The target is a bacterial DUF1638 domain-containing protein.

Target sequence: MFLKLVACEVFMREICHCVARTPHTIDIEFTEKGAHDKSEFLREVIQSKIDAAQKANKKYDAILLCYGLCGNATNNLLSRNIKIIIPRAHDCCTIFLGSKNRFKEYFAENPSLPFSSTGYIERGDSYIREASINGVLGLDKSYEEYVKLYGQENARYILKTLNSHLKEQRDNKVVFIEIPETQHLGYADKCRTKAQGEGKQFVQLQGDIKLIKNLLFGEWDSEDFLTMKPLQRTVSVCDWEEIIRAENIKEI

Starting minibinder sequence: SKERENLEGFEPFYEDIKTLAKRTDLDGNPSVQVLLRKVKENIKELEVRVEREEKKEGKKKHN

Every structure and binding outcome described here is a computational prediction, not a measurement.

As a result of R23→L/L26→Q/L46→P, predicted affinity falls sharply. In the starting design, binder R23 hydrogen-bonds to the backbone of target C238, and binder L26 rests against target L137 and W240. The mutant cannot be placed reliably, so its contacts are unknown. Leucine cannot make that hydrogen bond, glutamine is polar, and proline probably disrupts the binder's second helix.

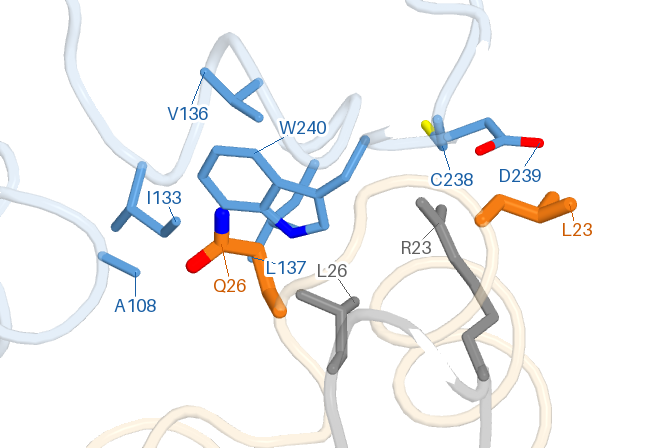
L26→Q and R23→L laid onto the starting pose near target L137, C238 and W240, with old side chains gray, new ones orange and target residues blue. These views use one predicted model apiece and draw its polar contacts as dashes; the discussion ignores those that don't recur across predictions.

With P12→R/R37→I, the binder is likely much tighter than the starting design, and it becomes the incumbent, the design to beat. Binder P12 only grazes target Y150, whereas arginine lies against it and hydrogen-bonds to the backbone of target L149. Binder R37 has no stable partner, but isoleucine nestles against target C238, D239 and W240 as the pose shifts. Both nonpolar burial and the removal of a helix proline could help.

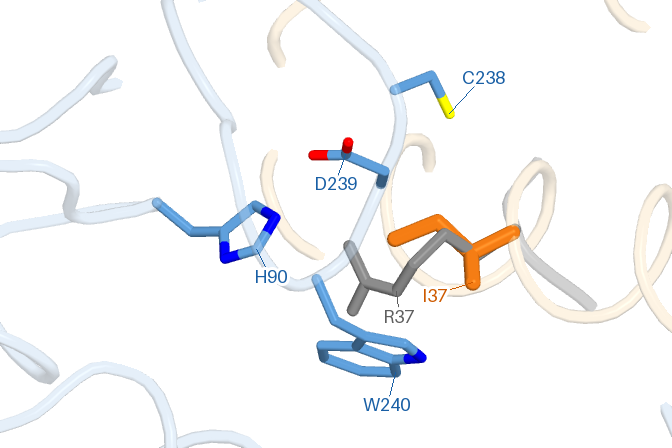
R37→I near target H90, C238, D239 and W240, with the old binder laid onto the new pose.

The binder bearing F10→W/K38→H is predicted to engage the target far less tightly than the incumbent does. Tryptophan keeps binder F10's contacts with target N154, Y157 and I158, even adding a hydrogen bond to N154. The shorter histidine, however, loses binder K38's salt bridge to target E109 and only brushes target H165. That loss may matter, as may tryptophan's bulk.

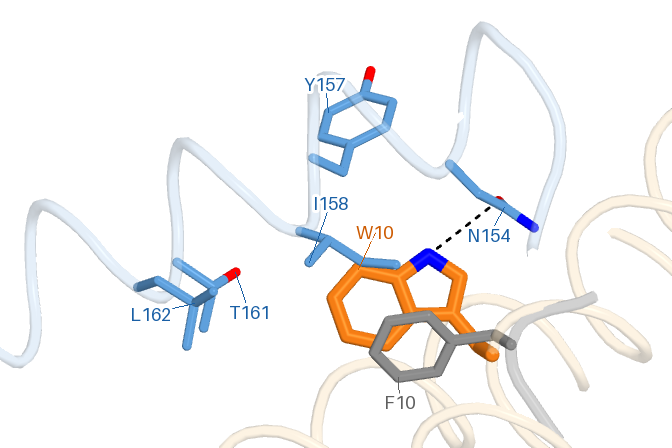
F10→W beside target N154, Y157 and I158.

Per the model, K40→R/E41→D probably lowers affinity. Arginine preserves binder K40's hydrogen bond to the backbone of target C238, but no longer lies snugly against that residue. Aspartate, one carbon shorter than binder E41, loses the hydrogen bond to target W240. Even substitutions that conserve charge change a side chain's reach and fit.

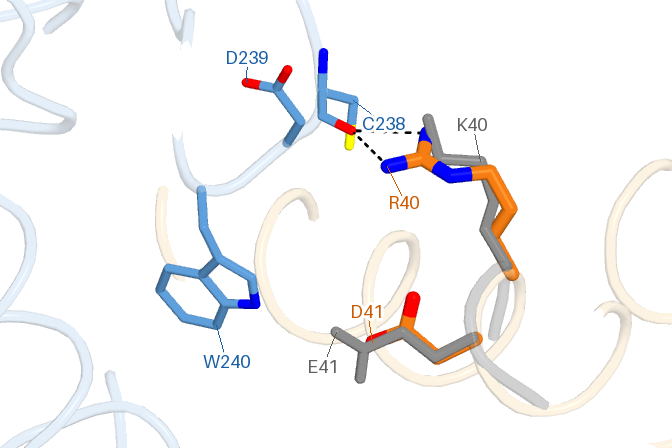
K40→R and E41→D beside target C238, D239 and W240.

With F10→M/N42→R, predicted affinity holds, and the incumbent stays. Methionine keeps binder F10's contacts with target N154 and Y157 but loses I158. Arginine lies against target Y157, as binder N42 does, and adds a salt bridge to target E153. The changes may offset each other, or each may matter little.

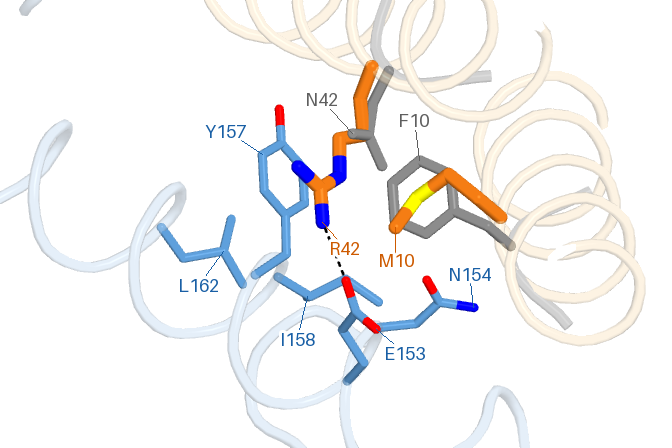
F10→M and N42→R near target E153, N154, Y157 and I158.

The P30→T/N42→R mutant is likely tighter than the incumbent and replaces it. Binder P30, at the start of the second helix, simply touches target D91. Threonine adds a hydrogen bond to that carboxylate and also contacts target F103, a setting suited to its hydroxyl and methyl groups. Binder R42 again pairs with target E153. Comparison with the previous mutant hints that threonine helps, though neither substitution is tested alone.

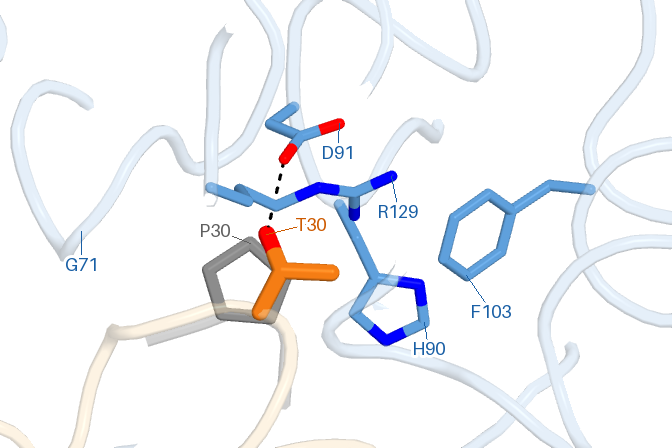
P30→T among target H90, D91 and F103.

The binder bearing G9→K/L20→F is expected to engage the target about as tightly as the incumbent does, and is not kept. Lysine reaches target Y150, which binder G9 hardly meets, but binder R12 loses its hold on the same ring. Phenylalanine contacts target L137 just as binder L20 does. Contacts seem to be traded with no net gain.

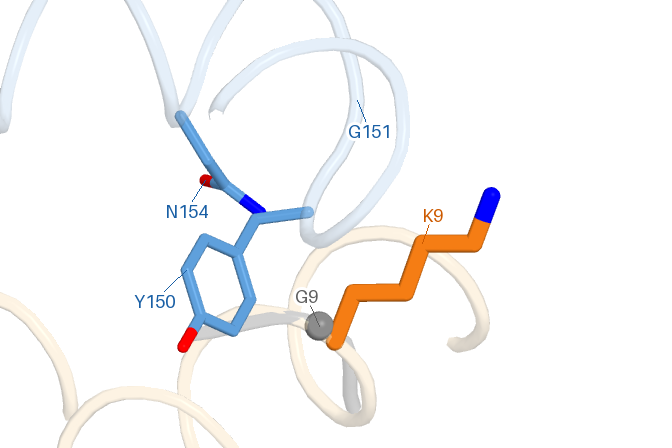
G9→K near target Y150, G151 and N154.

Per the model, L26→Y/L46→Q probably lowers affinity a great deal. Binder L26, in the loop between the helices, touches target V136 and L137; tyrosine shifts to I133 and V136. Its hydroxyl may be ill suited to this nonpolar patch. Glutamine gives up only binder L46's faint contact with target N154, although it could also affect the binder's own fold.

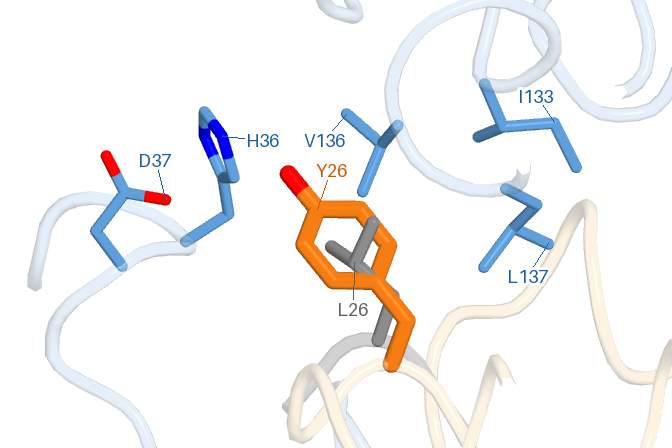
L26→Y beside target I133, V136 and L137.

After K40→Y/E41→R, predicted affinity is about unchanged, so neither substitution is carried forward. Binder K40 and E41 lose their hydrogen bonds to the target's C238 backbone and W240, and the new arginine sits near the like-charged target K104. These bonds therefore look dispensable, which cautions against blaming the K40→R/E41→D result on one lost bond.

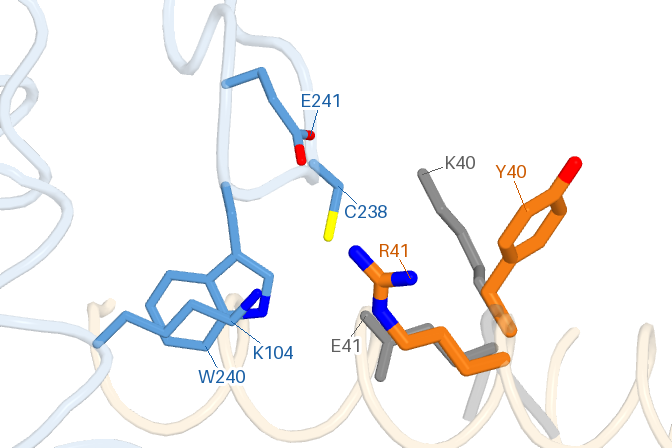
E41→R and K40→Y near target K104, C238 and W240.

With F10→W/F13→A/A21→K, the binder is likely far looser than the incumbent, and no dependable pose emerges. In the incumbent, binder F13 sits among target L139, Y150 and I158, a hydrophobic space that alanine could not fill. Binder A21 only skims target L137. Losing the ring is a plausible cause, but F10→W also appears in an earlier steep decline.

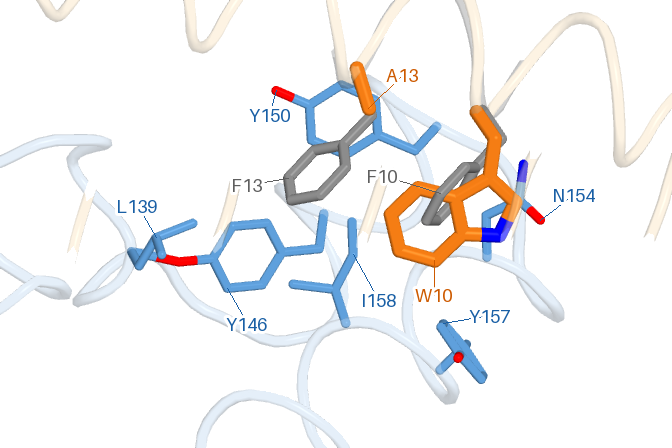
F10→W and F13→A near target L139, Y150, Y157 and I158.

The binder bearing N6→Y/L35→F/K38→A is predicted to engage the target less tightly than the incumbent does. Tyrosine keeps binder N6's contacts with target E153 and N154. Phenylalanine extends binder L35's contact with target L162 to I133 and T161. Alanine, however, loses binder K38's hydrogen bond to the backbone of target A108. Shortening that side chain again accompanies a decline, suggesting that its reach matters.

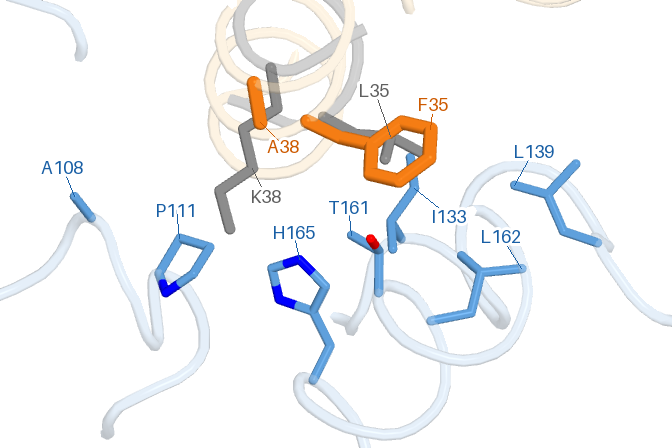
L35→F and K38→A near target A108, I133, T161 and L162.

Per the model, F13→Y/V32→A probably leaves affinity much as it is, and the incumbent stands. Tyrosine retains binder F13's contacts with target Y150 and I158, though not L139. Alanine only brushes target I133, which binder V32 contacts directly. Binder position 13 appears to accept either ring, and position 32 seems to need little bulk.

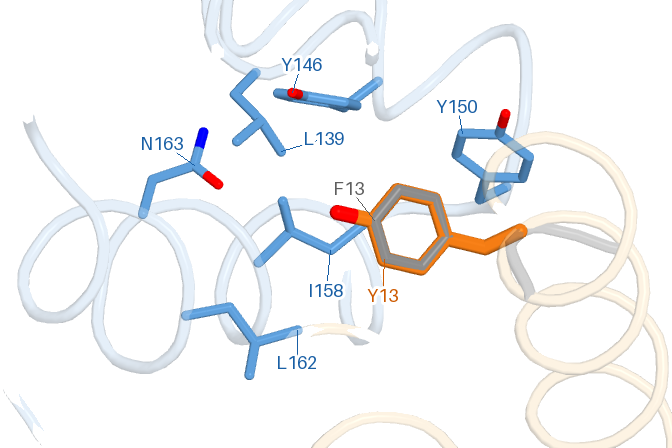
F13→Y among target L139, Y150 and I158.

With L35→I/K38→R, predicted affinity holds, and the mutant is set aside. Isoleucine loses binder L35's contact with target L162. Arginine picks up that residue, keeps binder K38's bond to the target's A108 backbone, and adds a hydrogen bond to target T161 and a salt bridge to target E109. A long, positive side chain seems to suit this spot.

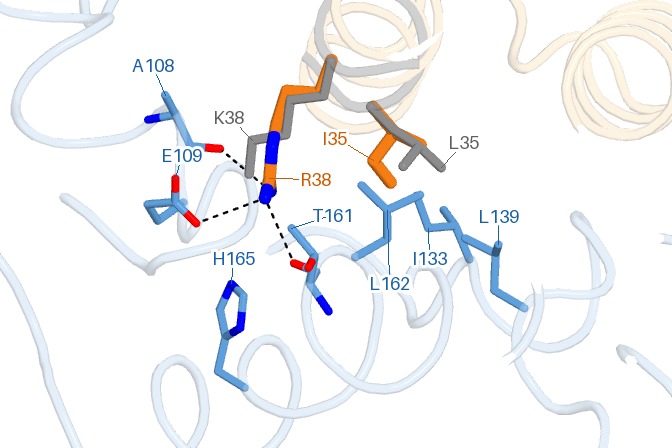
K38→R and L35→I near target A108, E109, T161 and L162.

The F10→M/I17→V/V32→T mutant is likely tighter than the incumbent and takes its place. Methionine again gives up binder F10's contact with target I158, valine retreats from binder I17's partner, target L139, and threonine moves binder position 32 from target I133 to L137. Elsewhere, binder L35 gains target L139, while binder D25 and S31 hydrogen-bond to target N72 and E130, respectively. The benefit may come from this resettling, since the substituted residues' own contacts do not explain it.

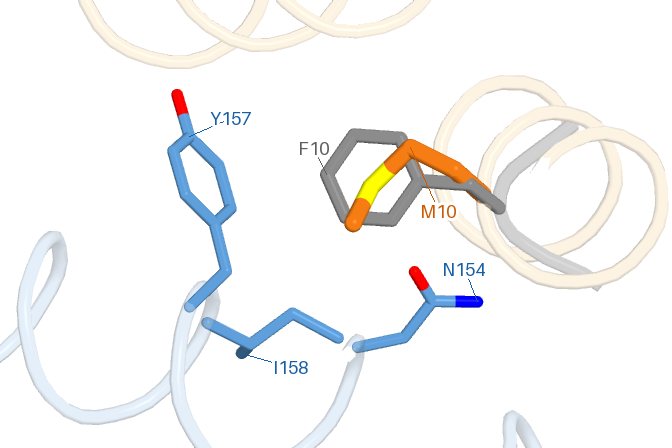
F10→M beside target N154, Y157 and I158.

The binder bearing L26→F/L36→I is expected to engage the target about as tightly as the incumbent does, and is not adopted. Phenylalanine keeps binder L26's contacts with target I133 and V136 but loses L137. Isoleucine touches target C238, as binder L36 does. Tyrosine loses L137 too, so its hydroxyl or the accompanying L46→Q better explains that earlier decline.

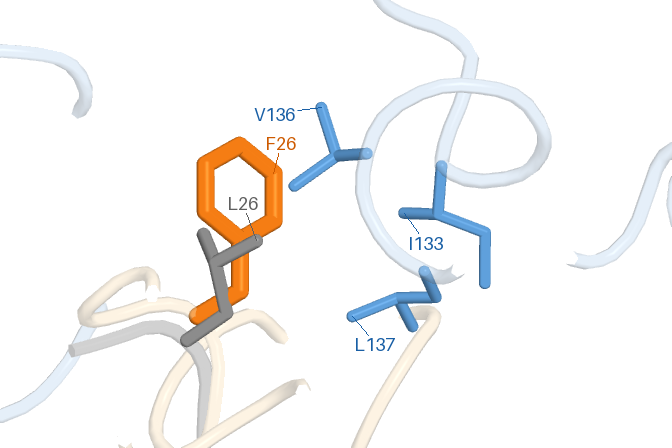
L26→F beside target I133, V136 and L137.

Per the model, T32→V/I37→R probably lowers affinity steeply. Both substitutions restore starting residues, and valine returns from target L137 to I133. Arginine hydrogen-bonds to target H90 and still touches W240, but loses binder I37's contacts with target C238 and D239. Because earlier incumbents carry V32, the likelier cause is a long, charged side chain replacing a compact nonpolar one.

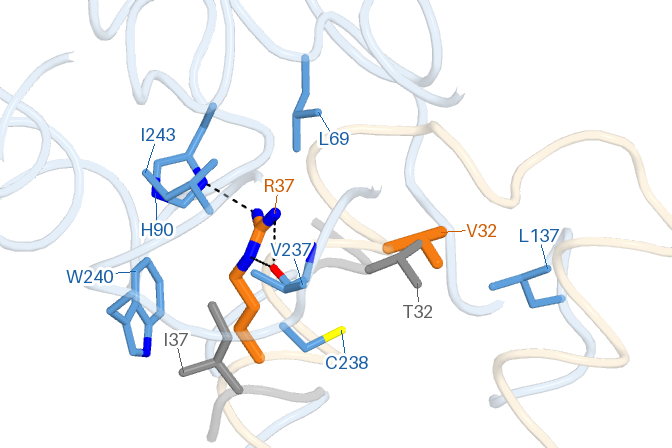
I37→R and T32→V near target H90, L137, C238 and W240.

As a result of Q33→D/R42→F, predicted affinity decreases. Binder Q33 spans target L69, H90 and C238, whereas the shorter aspartate reaches only C238. Phenylalanine keeps binder R42's contact with target Y157 but cannot form its salt bridge to target E153. Either loss could contribute, as could a new negative charge in a partly nonpolar site.

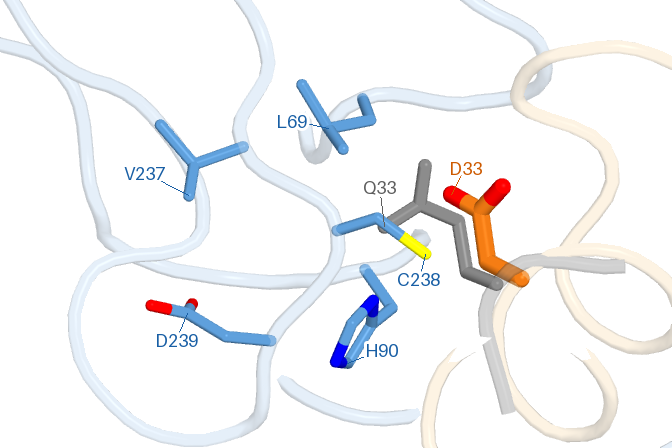
Q33→D near target L69, H90 and C238.

With D27→Y/I37→F/E41→F, the binder is likely looser than the incumbent. Tyrosine trades binder D27's hydrogen bond to target N72 for contacts with target S236, V237 and the C238 backbone. Phenylalanine keeps binder I37's partners and adds target H90, while the ring replacing binder E41 finds no stable partner. Binder T30 and K38 also lose contacts, so the extra bulk may unsettle the second helix.

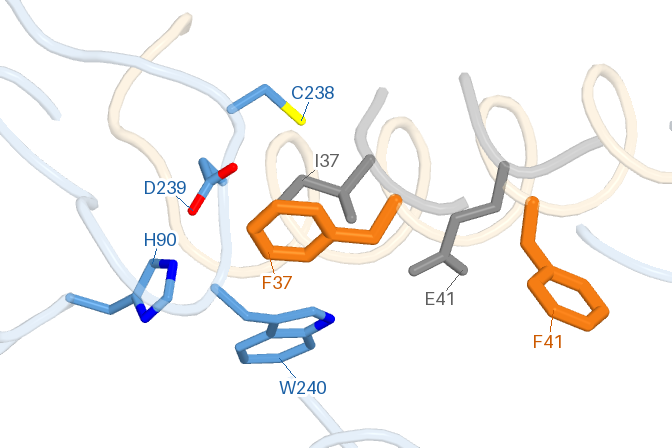
I37→F and E41→F near target H90, C238, D239 and W240.

The best design overall carries F10→M/P12→R/I17→V/P30→T/V32→T/R37→I/N42→R. It is predicted to bind far more tightly than the starting design, with a confidently modelled interface.

Final sequence: SKERENLEGMERFYEDVKTLAKRTDLDGNTSTQVLLIKVKERIKELEVRVEREEKKEGKKKHN

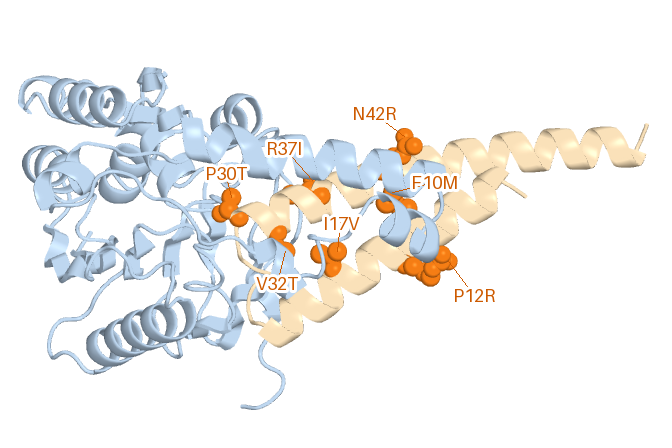
The final complex, with the target pale blue, the binder pale orange and side chains that differ from the start as orange spheres.

Although these substitutions are all tested in combination, the predictions favor well-fitted nonpolar side chains at several binder positions. These are isoleucine at 37 against target C238 to W240, an aromatic ring at 13 against target Y150 and I158, and leucine or phenylalanine at 26 against target I133 and V136. Methionine or phenylalanine suits position 10, beside target Y157.

Around these, they favor polar binder residues that can reach a partner: threonine at 30 for target D91, glutamine at 33 near target H90, and lysine or arginine at 38 for target A108 and E109. Arginine fits at 12, by target L149 and Y150, and at 42, opposite target E153.

The modelled outcomes argue against giving the binder arginine at 37, tryptophan at 10, alanine at 13, glutamine or tyrosine at 26, shorter side chains at 33 or 38, or proline within a helix. Extra bulk and extra contacts do not reliably raise predicted affinity.